Client: A single histidine sits in the site I'm looking at, along with two arginines and a helical run of valine and leucine. The target is a MerR family transcription regulator from Lactobacillaceae.

Its sequence is: MDDEVAKYTTQEISVLVGMSVSQVHYYDRLGLIPNLRRSENGYRVFTEKNLIWMKNLKIFIDSEMPLKDIRQLTDLVVQGKQATAEKRQAIVEHHLKELEKKQAELKKQVAFMNGFIKTYQQMEKESDER

The starting minibinder, 68 residues long, is: SEKEKLFEKYIEVVISYLVREKDSDPDADPNESKEELAERIRRFLEKKFDFNDEEDQAIMRRFIATYQ

Co-folded model of the target and the binder:
């Protein structure tokens, strides 16, 4: 038995990864799931390697990596996991910089909300004193 | 226990979601009833998840928030 044995249905992948079944189908159509097989009945069947990739895909999607960049990562993995590691590192490093920008913006937004809450709390105290 | 209630809620939400999707899912087995799907998924979740594990609890809460 090798780790290329089918273990999961689409429904099981959907649950394990936190994607809708429609999302799984969509990402497969876009070529974002390498080496995905179908049963004789035409159903998608997922190996442990596929599950690991689907978890990575979920992270890329949730962090808003552009689909074209995810496709490039997928194509590079298929070309050669070790041979393309440097290129894949560069794609992920660029995405990290984009995430750091979003993190800075969110910090500013949280600070503004805290300020609004303090203002409203002060207004409430002044009303209660009347 | 509250951890067991969380897990039972999670199972309920997952099954409800997958049962709703069954008729439109080309990967769904037409010979598996909605009841058989629910039972298969419950057994799958009971095997894969530990309701005492905090990381599993976090996964459950996120799923409930997304798909309820």
């Amino acid at each position: 038995m090798d780790d290329e044995v089918a273990k999961y249905t689409t429904q099981e992948i959907s649950v394990l990864v936190g994607m809708s079944v429609s999302q799984v189908h969509y990402y497969d159509r876009l070529g974002l799931i390498p080496n995905l097989r179908r049963s004789e009945n035409g159903y998608r069947v997922f190996t442990e390697k596929n599950l690991i990739w689907m978890k990575n895909l979920k992270i890329f999607i949730d962090s808003e990596m552009p689909l074209k960049d995810i496709r490039q990562l997928t194509d590079l993995v298929v070309q050669g996991k070790q041979a393309t590691a440097e290129k894949r590192q560069a794609i992920v490093e660029h995405h990290l910089k984009e995430l750091e920008k979003k993190q800075a913006e969110l910090k500013k937004q949280v600070a503004f909300m805290n300020g609004f809450i303090k203002t409203y709390q002060q207004m409430e105290k002044e009303s209660d004193e009347r | 226990s509250e951890k067991e209630k969380l897990f039972e809620k999670y199972i309920e939400v997952v099954i409800s979601y997958l049962v709703r999707e069954k008729d439109s899912d080309p990967d769904a087995d037409p010979n598996e009833s909605k009841e058989e799907l629910a039972e298969r998924i419950r057994r799958f979740l009971e095997k894969k998840f530990d309701f005492n594990d905090e990381e599993d609890q976090a996964i459950m809460r996120r799923f409930i928030a997304t798909y309820q």

How do the two meet?

Consultant: Every structure and outcome here is a model's prediction, not a measurement, and real binding may differ. The binder's first loop lies against that histidine, His25, and against target Thr10, Gln11 and Arg44. Its three helices cover the target from Tyr8 to Val21, including the nonpolar Val15 and Leu16.

Client: The first candidate is R40E. Binder Arg40, in helix 2, forms a salt bridge with target Glu12. What happens?

Consultant: It is a poorer predicted binder than the start, and the model cannot place it with confidence. Setting one carboxylate opposite another probably turns attraction into repulsion.

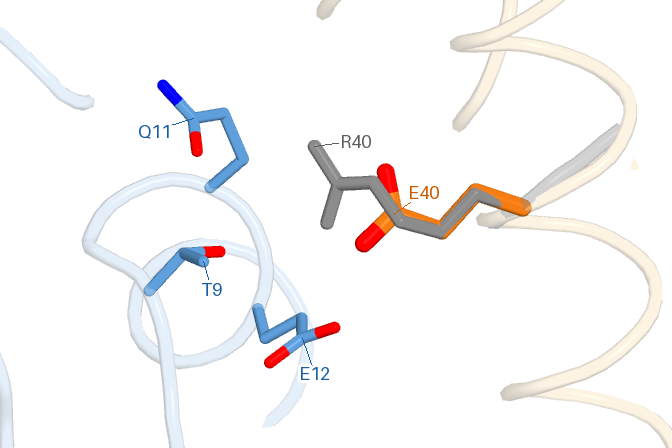
R40E laid onto the starting pose, with the old side chain gray, the new one orange, and target Thr9, Gln11 and Glu12 blue. The close-ups each come from a single predicted structure, whose polar contacts are dashed; the text follows the consensus of the predictions, so the two can differ.

Client: What about D27T? In the binder's loop, Asp27 hydrogen-bonds to target Thr10, His25 and the Arg44 backbone, and pairs with that arginine's charge.

Consultant: Predicted binding is far weaker, with no reliable pose. Threonine is neutral and branches near the backbone, so it presumably cannot serve all those partners as a carboxylate does.

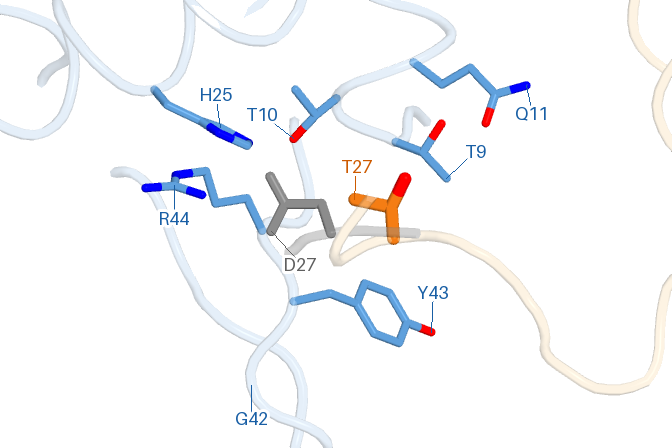
D27T among target residues including Thr10, His25 and Arg44.

Client: And D25L, in the same loop? Asp25 hydrogen-bonds to target Gln11 and His25 and rests against Val21.

Consultant: The predicted effect is strongly negative, and the binder's placement becomes uncertain. Leucine's side chain cannot accept hydrogen bonds, which likely leaves those polar partners unsatisfied. The start remains the current lead.

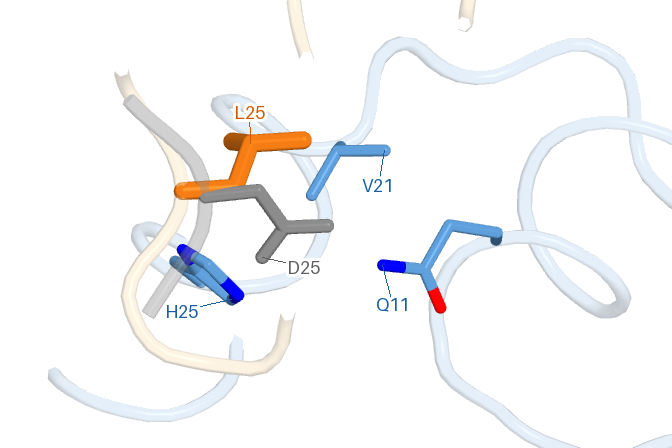
D25L with target Gln11, Val21 and His25.

Client: L45I swaps isomers in binder helix 2, where Leu45 only grazes target Val15. How does it fare?

Consultant: It is a far better predicted binder and becomes the current lead. Ile45 settles against Val15, as do binder Phe44 and Phe49, while binder Val14 leaves it and Lys48 loses a hydrogen bond to target Tyr8. Isoleucine's earlier branch may fit helix 2 more closely around this nonpolar knob.

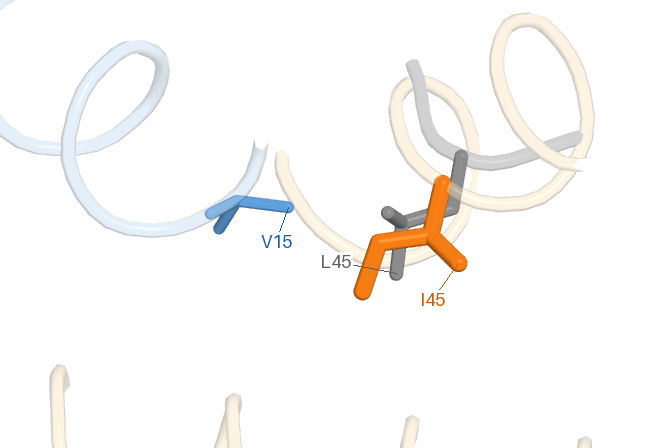
L45I beside target Val15.

Client: With Ile45 kept, what does F49Y do? Phe49, in the loop after helix 2, lies against target Val15 and Leu16.

Consultant: By the model, this candidate is less likely to bind. Tyrosine keeps both contacts and adds a hydrogen bond to the Val15 backbone, so the contacts don't explain the decline. Stripping water from the hydroxyl may cost more than the bond repays.

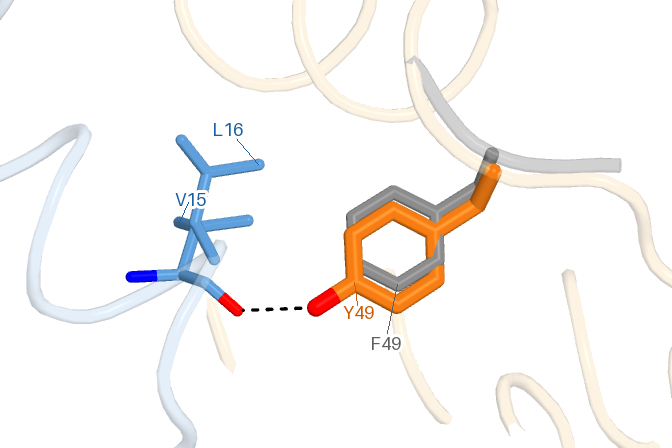
F49Y with target Val15 and Leu16.

Client: In binder helix 3, Ile59 just brushes target Val15 and Leu16. What comes of I59V?

Consultant: Predicted binding is about the same, so the current lead stands. Valine makes no lasting contact with the target, and isoleucine probably has little to lose there.

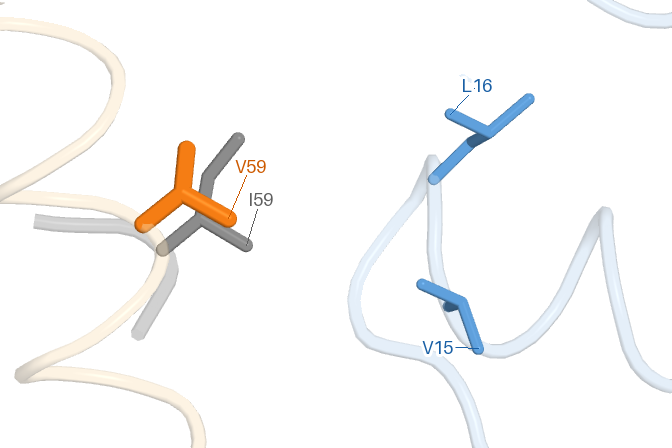
I59V near target Val15 and Leu16.

Client: And I59F, replacing that same lightly touching isoleucine?

Consultant: Predicted binding is stronger, and Phe59 joins Ile45 in the current lead. The ring lies on target Val17 and Gly18, while binder Tyr17 gains a hydrogen bond to target Ser14. Glycine leaves the backbone exposed, and a flat ring can plausibly cover surface that valine and isoleucine cannot reach.

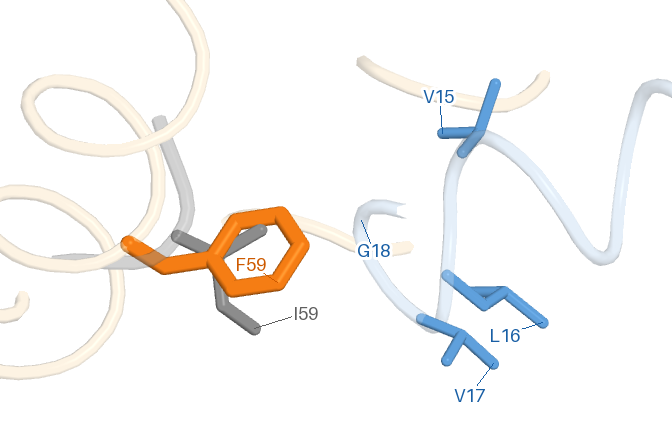
I59F with target Val15, Leu16, Val17 and Gly18.

Client: The next candidate combines Y10F and Y67F. Binder Tyr10, in helix 1, hydrogen-bonds to the backbone of target Val15. Tyr67, in helix 3, touches target Ser20 and hydrogen-bonds to its backbone and to Gln23.

Consultant: The predicted effect is positive, and both substitutions enter the current lead. Phe10 only skims Val15, while Phe67 spreads over target Gly18, Met19 and Ser20. Binder Val14 and Lys48 regain their contacts with target Val15 and Tyr8. Those hydroxyls may have been costly to bury, but neither substitution can be credited alone.

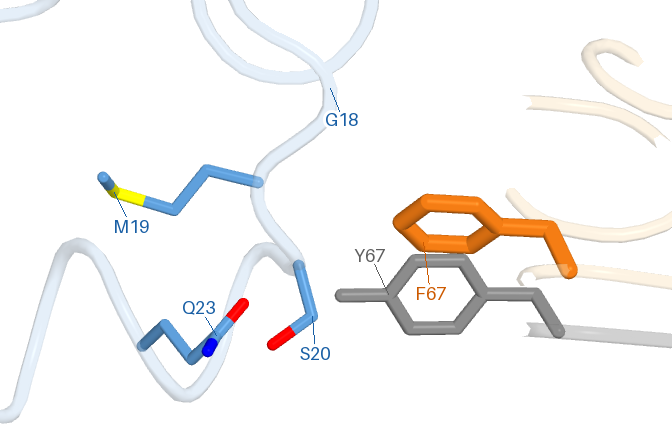
Y67F with target Gly18, Met19, Ser20 and Gln23.

Client: What about F44D with F59L? Binder Phe44, in helix 2, contacts target Tyr8, Glu12 and Leu16, and Phe59 now covers Leu16 through Gly18.

Consultant: That is a much poorer predicted binder, with no trustworthy placement. Aspartate likely puts a negative charge beside Glu12 and removes cover from Leu16, while leucine gives up the ring at 59. Their shares of the loss can't be separated.

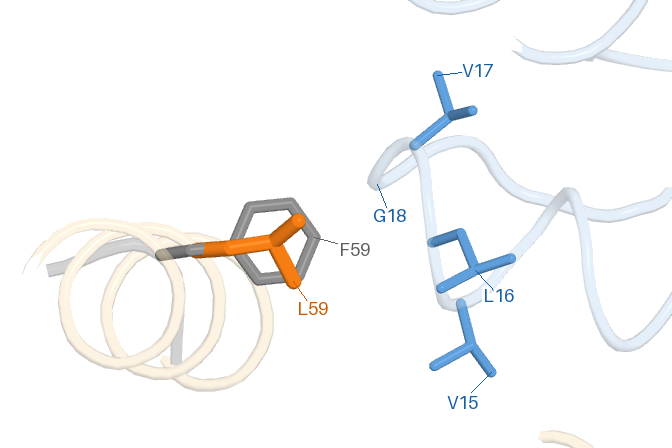
F59L with target Val15 through Gly18.

Client: I41V trims a helix 2 residue that lightly touches target Gln11, Glu12 and Val15. Does it matter?

Consultant: The predicted effect is neutral, and Ile41 stays. Valine has no steady hold on the target, which suggests that those glancing contacts contribute little.

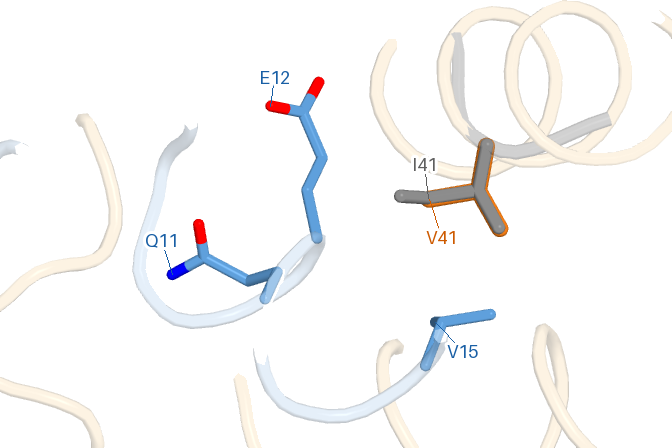
I41V near target Gln11, Glu12 and Val15.

Client: How about P26E with K48N? Binder Pro26, in the first loop, leans on target His25. Lys48, in helix 2, hydrogen-bonds to target Tyr8 and touches Leu16.

Consultant: By the model, it is about as likely to bind as the current lead, and neither substitution is kept. Glu26 still meets His25 and adds a salt bridge to target Arg44, while Asn48 keeps Leu16 but loses the Tyr8 bond. Gain and loss may cancel, or both may be minor.

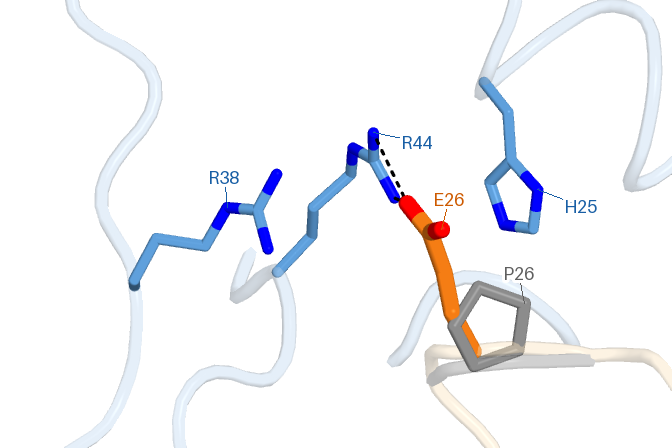
P26E with target His25, Arg38 and Arg44.

Client: F67L replaces the binder ring lying across target Gly18, Met19 and Ser20. What follows?

Consultant: Predicted binding holds level, and the current lead keeps Phe67. Leucine makes no consistent contact, but binder Phe63 picks up target Ser14 and Met19, so the neighbouring ring may compensate.

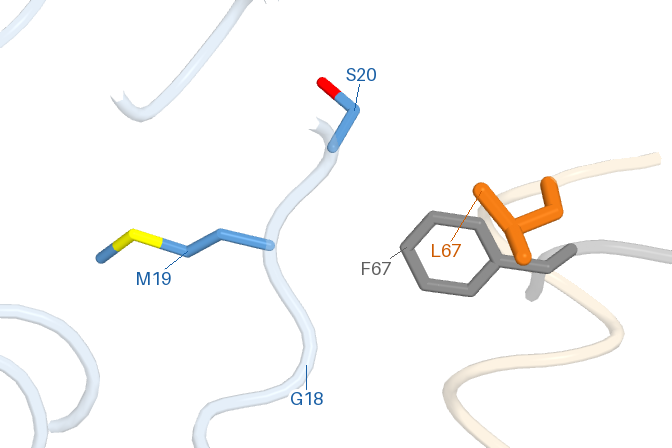
F67L with target Gly18, Met19 and Ser20.

Client: Now I41K with K48M. Binder Ile41 grazes target Gln11, Glu12 and Val15, and Lys48 has its Tyr8 bond and Leu16 contact.

Consultant: The model makes this candidate far less likely to bind and finds no convincing pose. A lysine at 41 might pair with Glu12, but it could also force a charge against Val15 or disturb the binder's own packing. The earlier tolerance of Asn48 points toward Lys41, though Met48 isn't cleared.

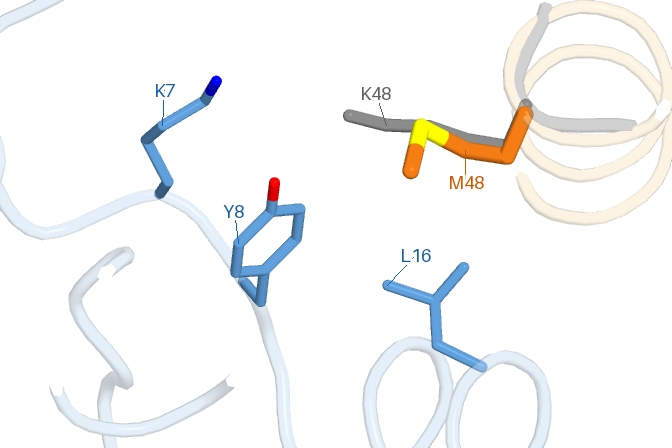
K48M laid onto the current lead's pose, with target Lys7, Tyr8 and Leu16.

Client: What does F44L do by itself, where the binder's ring meets target Tyr8, Glu12 and Leu16?

Consultant: It is an equally good predicted binder, or nearly so, and isn't carried forward. Leucine lets go of Tyr8 but holds Glu12 and Leu16, and binder Ile41 closes onto target Val15. A nonpolar side chain seems sufficient here, even without a ring.

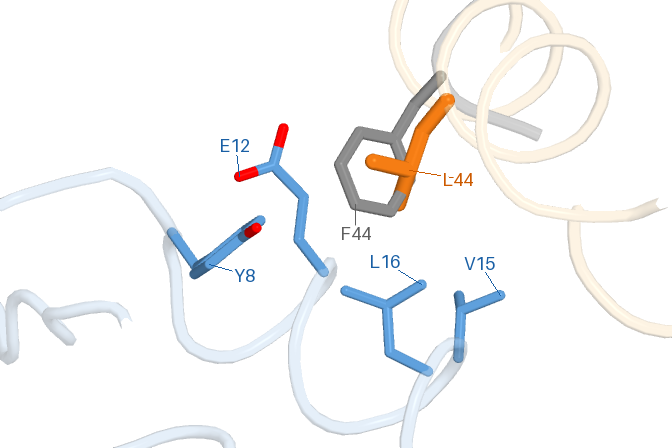
F44L with target Tyr8, Glu12, Val15 and Leu16.

Client: And F59H, changing the ring that covers target Leu16, Val17 and Gly18?

Consultant: Predicted binding is essentially unchanged, so Phe59 remains. Histidine stays against Val17 and hydrogen-bonds to the backbone of target Val15. It is also flat, and that bond may offset its smaller footprint.

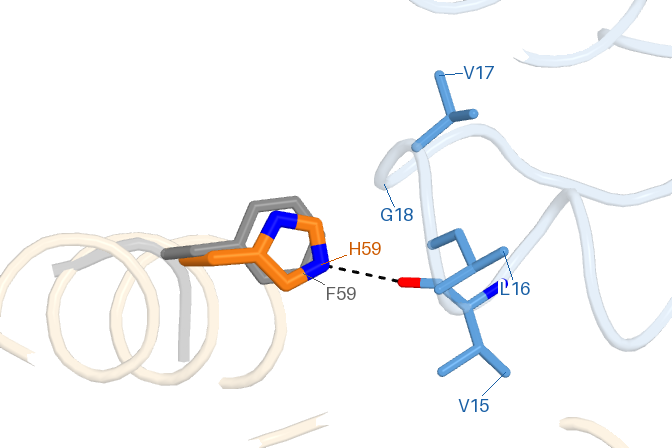
F59H with target Val15, Leu16, Val17 and Gly18.

Client: Back in the binder's first loop, Asp29 only just reaches target Tyr43. What about D29M?

Consultant: There is no appreciable predicted effect, and the current lead stands. Methionine rests on Tyr43, as do binder Asp27 and Pro30, with Pro30 also meeting target Asn41. The contacts don't explain why this broader footprint brings no gain.

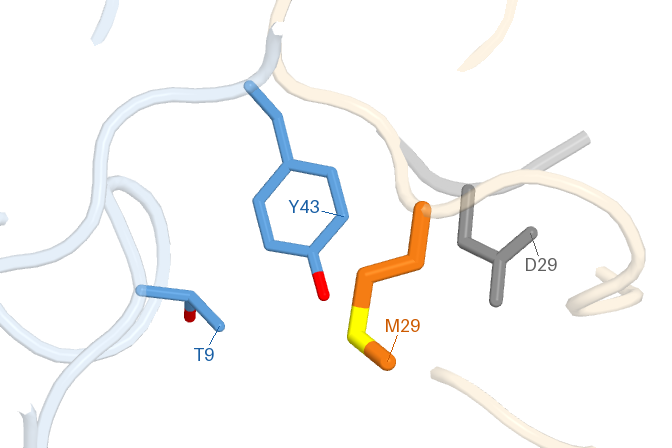
D29M with target Thr9 and Tyr43.

Client: R61K is in binder helix 3, where Arg61 has no regular partner on the target. How does it compare?

Consultant: It is a comparable predicted binder and isn't adopted. Lysine finds no partner either, and preserving the charge away from the interface presumably changes little.

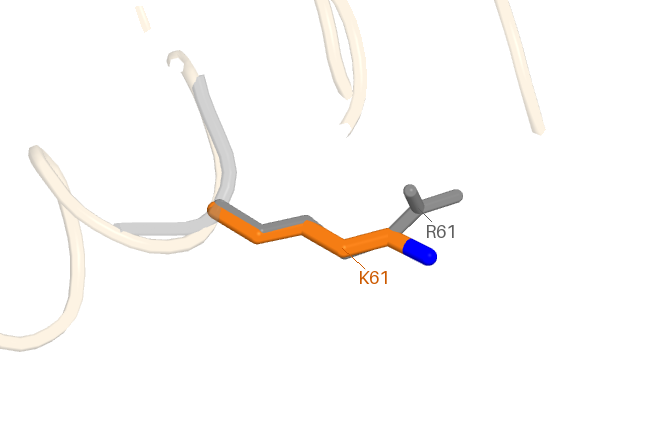
R61K, with no target residue close enough to be drawn.

Client: Suppose F44V and F59H come together. Binder Phe44 touches target Tyr8, Glu12 and Leu16, and Phe59 touches Leu16 through Gly18.

Consultant: Predicted binding stays about level, leaving the current lead in place. Val44 keeps only Glu12, and His59 again meets Val17 and bonds to the Val15 backbone. Binder Phe10 and Ile41 draw closer to target Val15 and Gln11 respectively, perhaps making up for the smaller side chains.

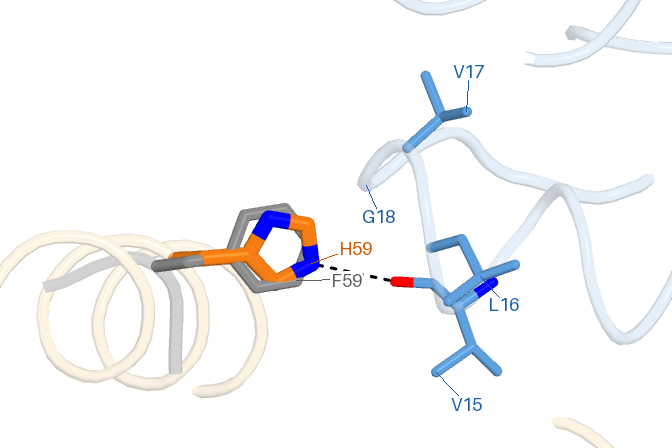
F59H in the paired candidate, with target Val15 through Gly18.

Client: And F44N, at that same contact with target Tyr8, Glu12 and Leu16?

Consultant: The predicted effect is negative. Asparagine touches Glu12 and hydrogen-bonds to it, but leaves Tyr8 and Leu16. Valine loses those two as well without a penalty in its paired candidate, so polarity is a likelier cause than size. That also fits the outcomes with leucine and aspartate.

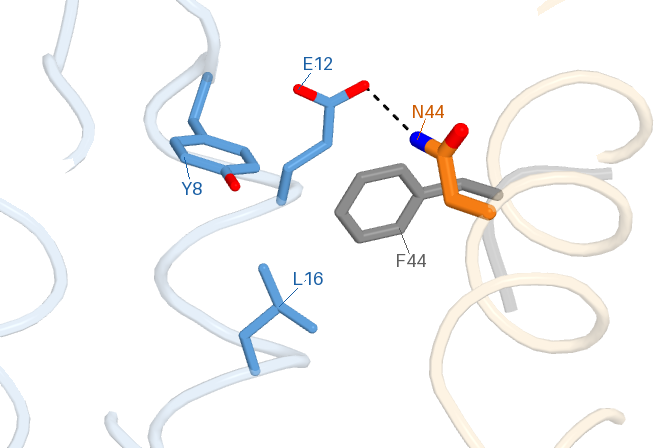
F44N with target Tyr8, Glu12 and Leu16.

Client: Which candidate ranks highest overall?

Consultant: The one carrying Y10F, L45I, I59F and Y67F. It is a far better predicted binder than the start, with a confidently modelled interface.

Its sequence is: SEKEKLFEKFIEVVISYLVREKDSDPDADPNESKEELAERIRRFIEKKFDFNDEEDQAFMRRFIATFQ

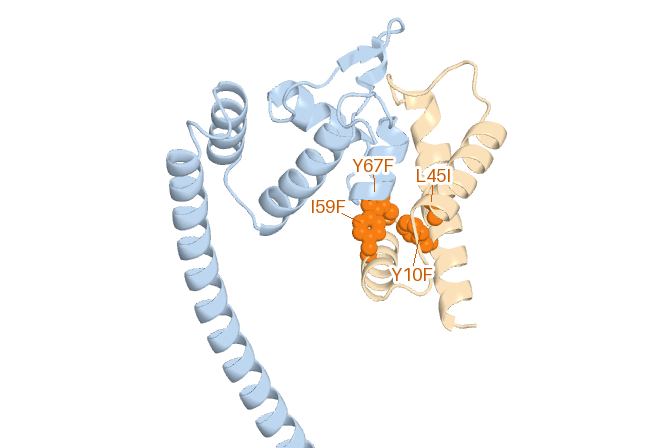
The whole final complex, with the target pale blue, the binder pale orange and the side chains that differ from the start as orange spheres.

Client: So what does this target want from a binder?

Consultant: On the polar side, the predictions favor aspartates at binder positions 25 and 27, which between them engage target Thr10, Gln11, His25 and Arg44, and an arginine at 40 opposite target Glu12.

Around target Val15 and Leu16 they favor well-fitted nonpolar side chains: isoleucine at binder position 45, phenylalanine at 49, and a hydrophobic residue at 44, where size seems flexible. Position 59 does best with a flat ring, phenylalanine or histidine, reaching target Val17. Phenylalanines at 10 and 67 are favored as a pair over tyrosines, although leucine also serves at 67.

The predictions argue against replacing the two anchoring aspartates, reversing the charge at 40, putting a polar residue at 44, adding a hydroxyl at 49, or combining Lys41 with Met48. Extra contacts from binder positions 26 and 29 show no predicted benefit in these candidates, and an added hydrogen bond is no guarantee of one.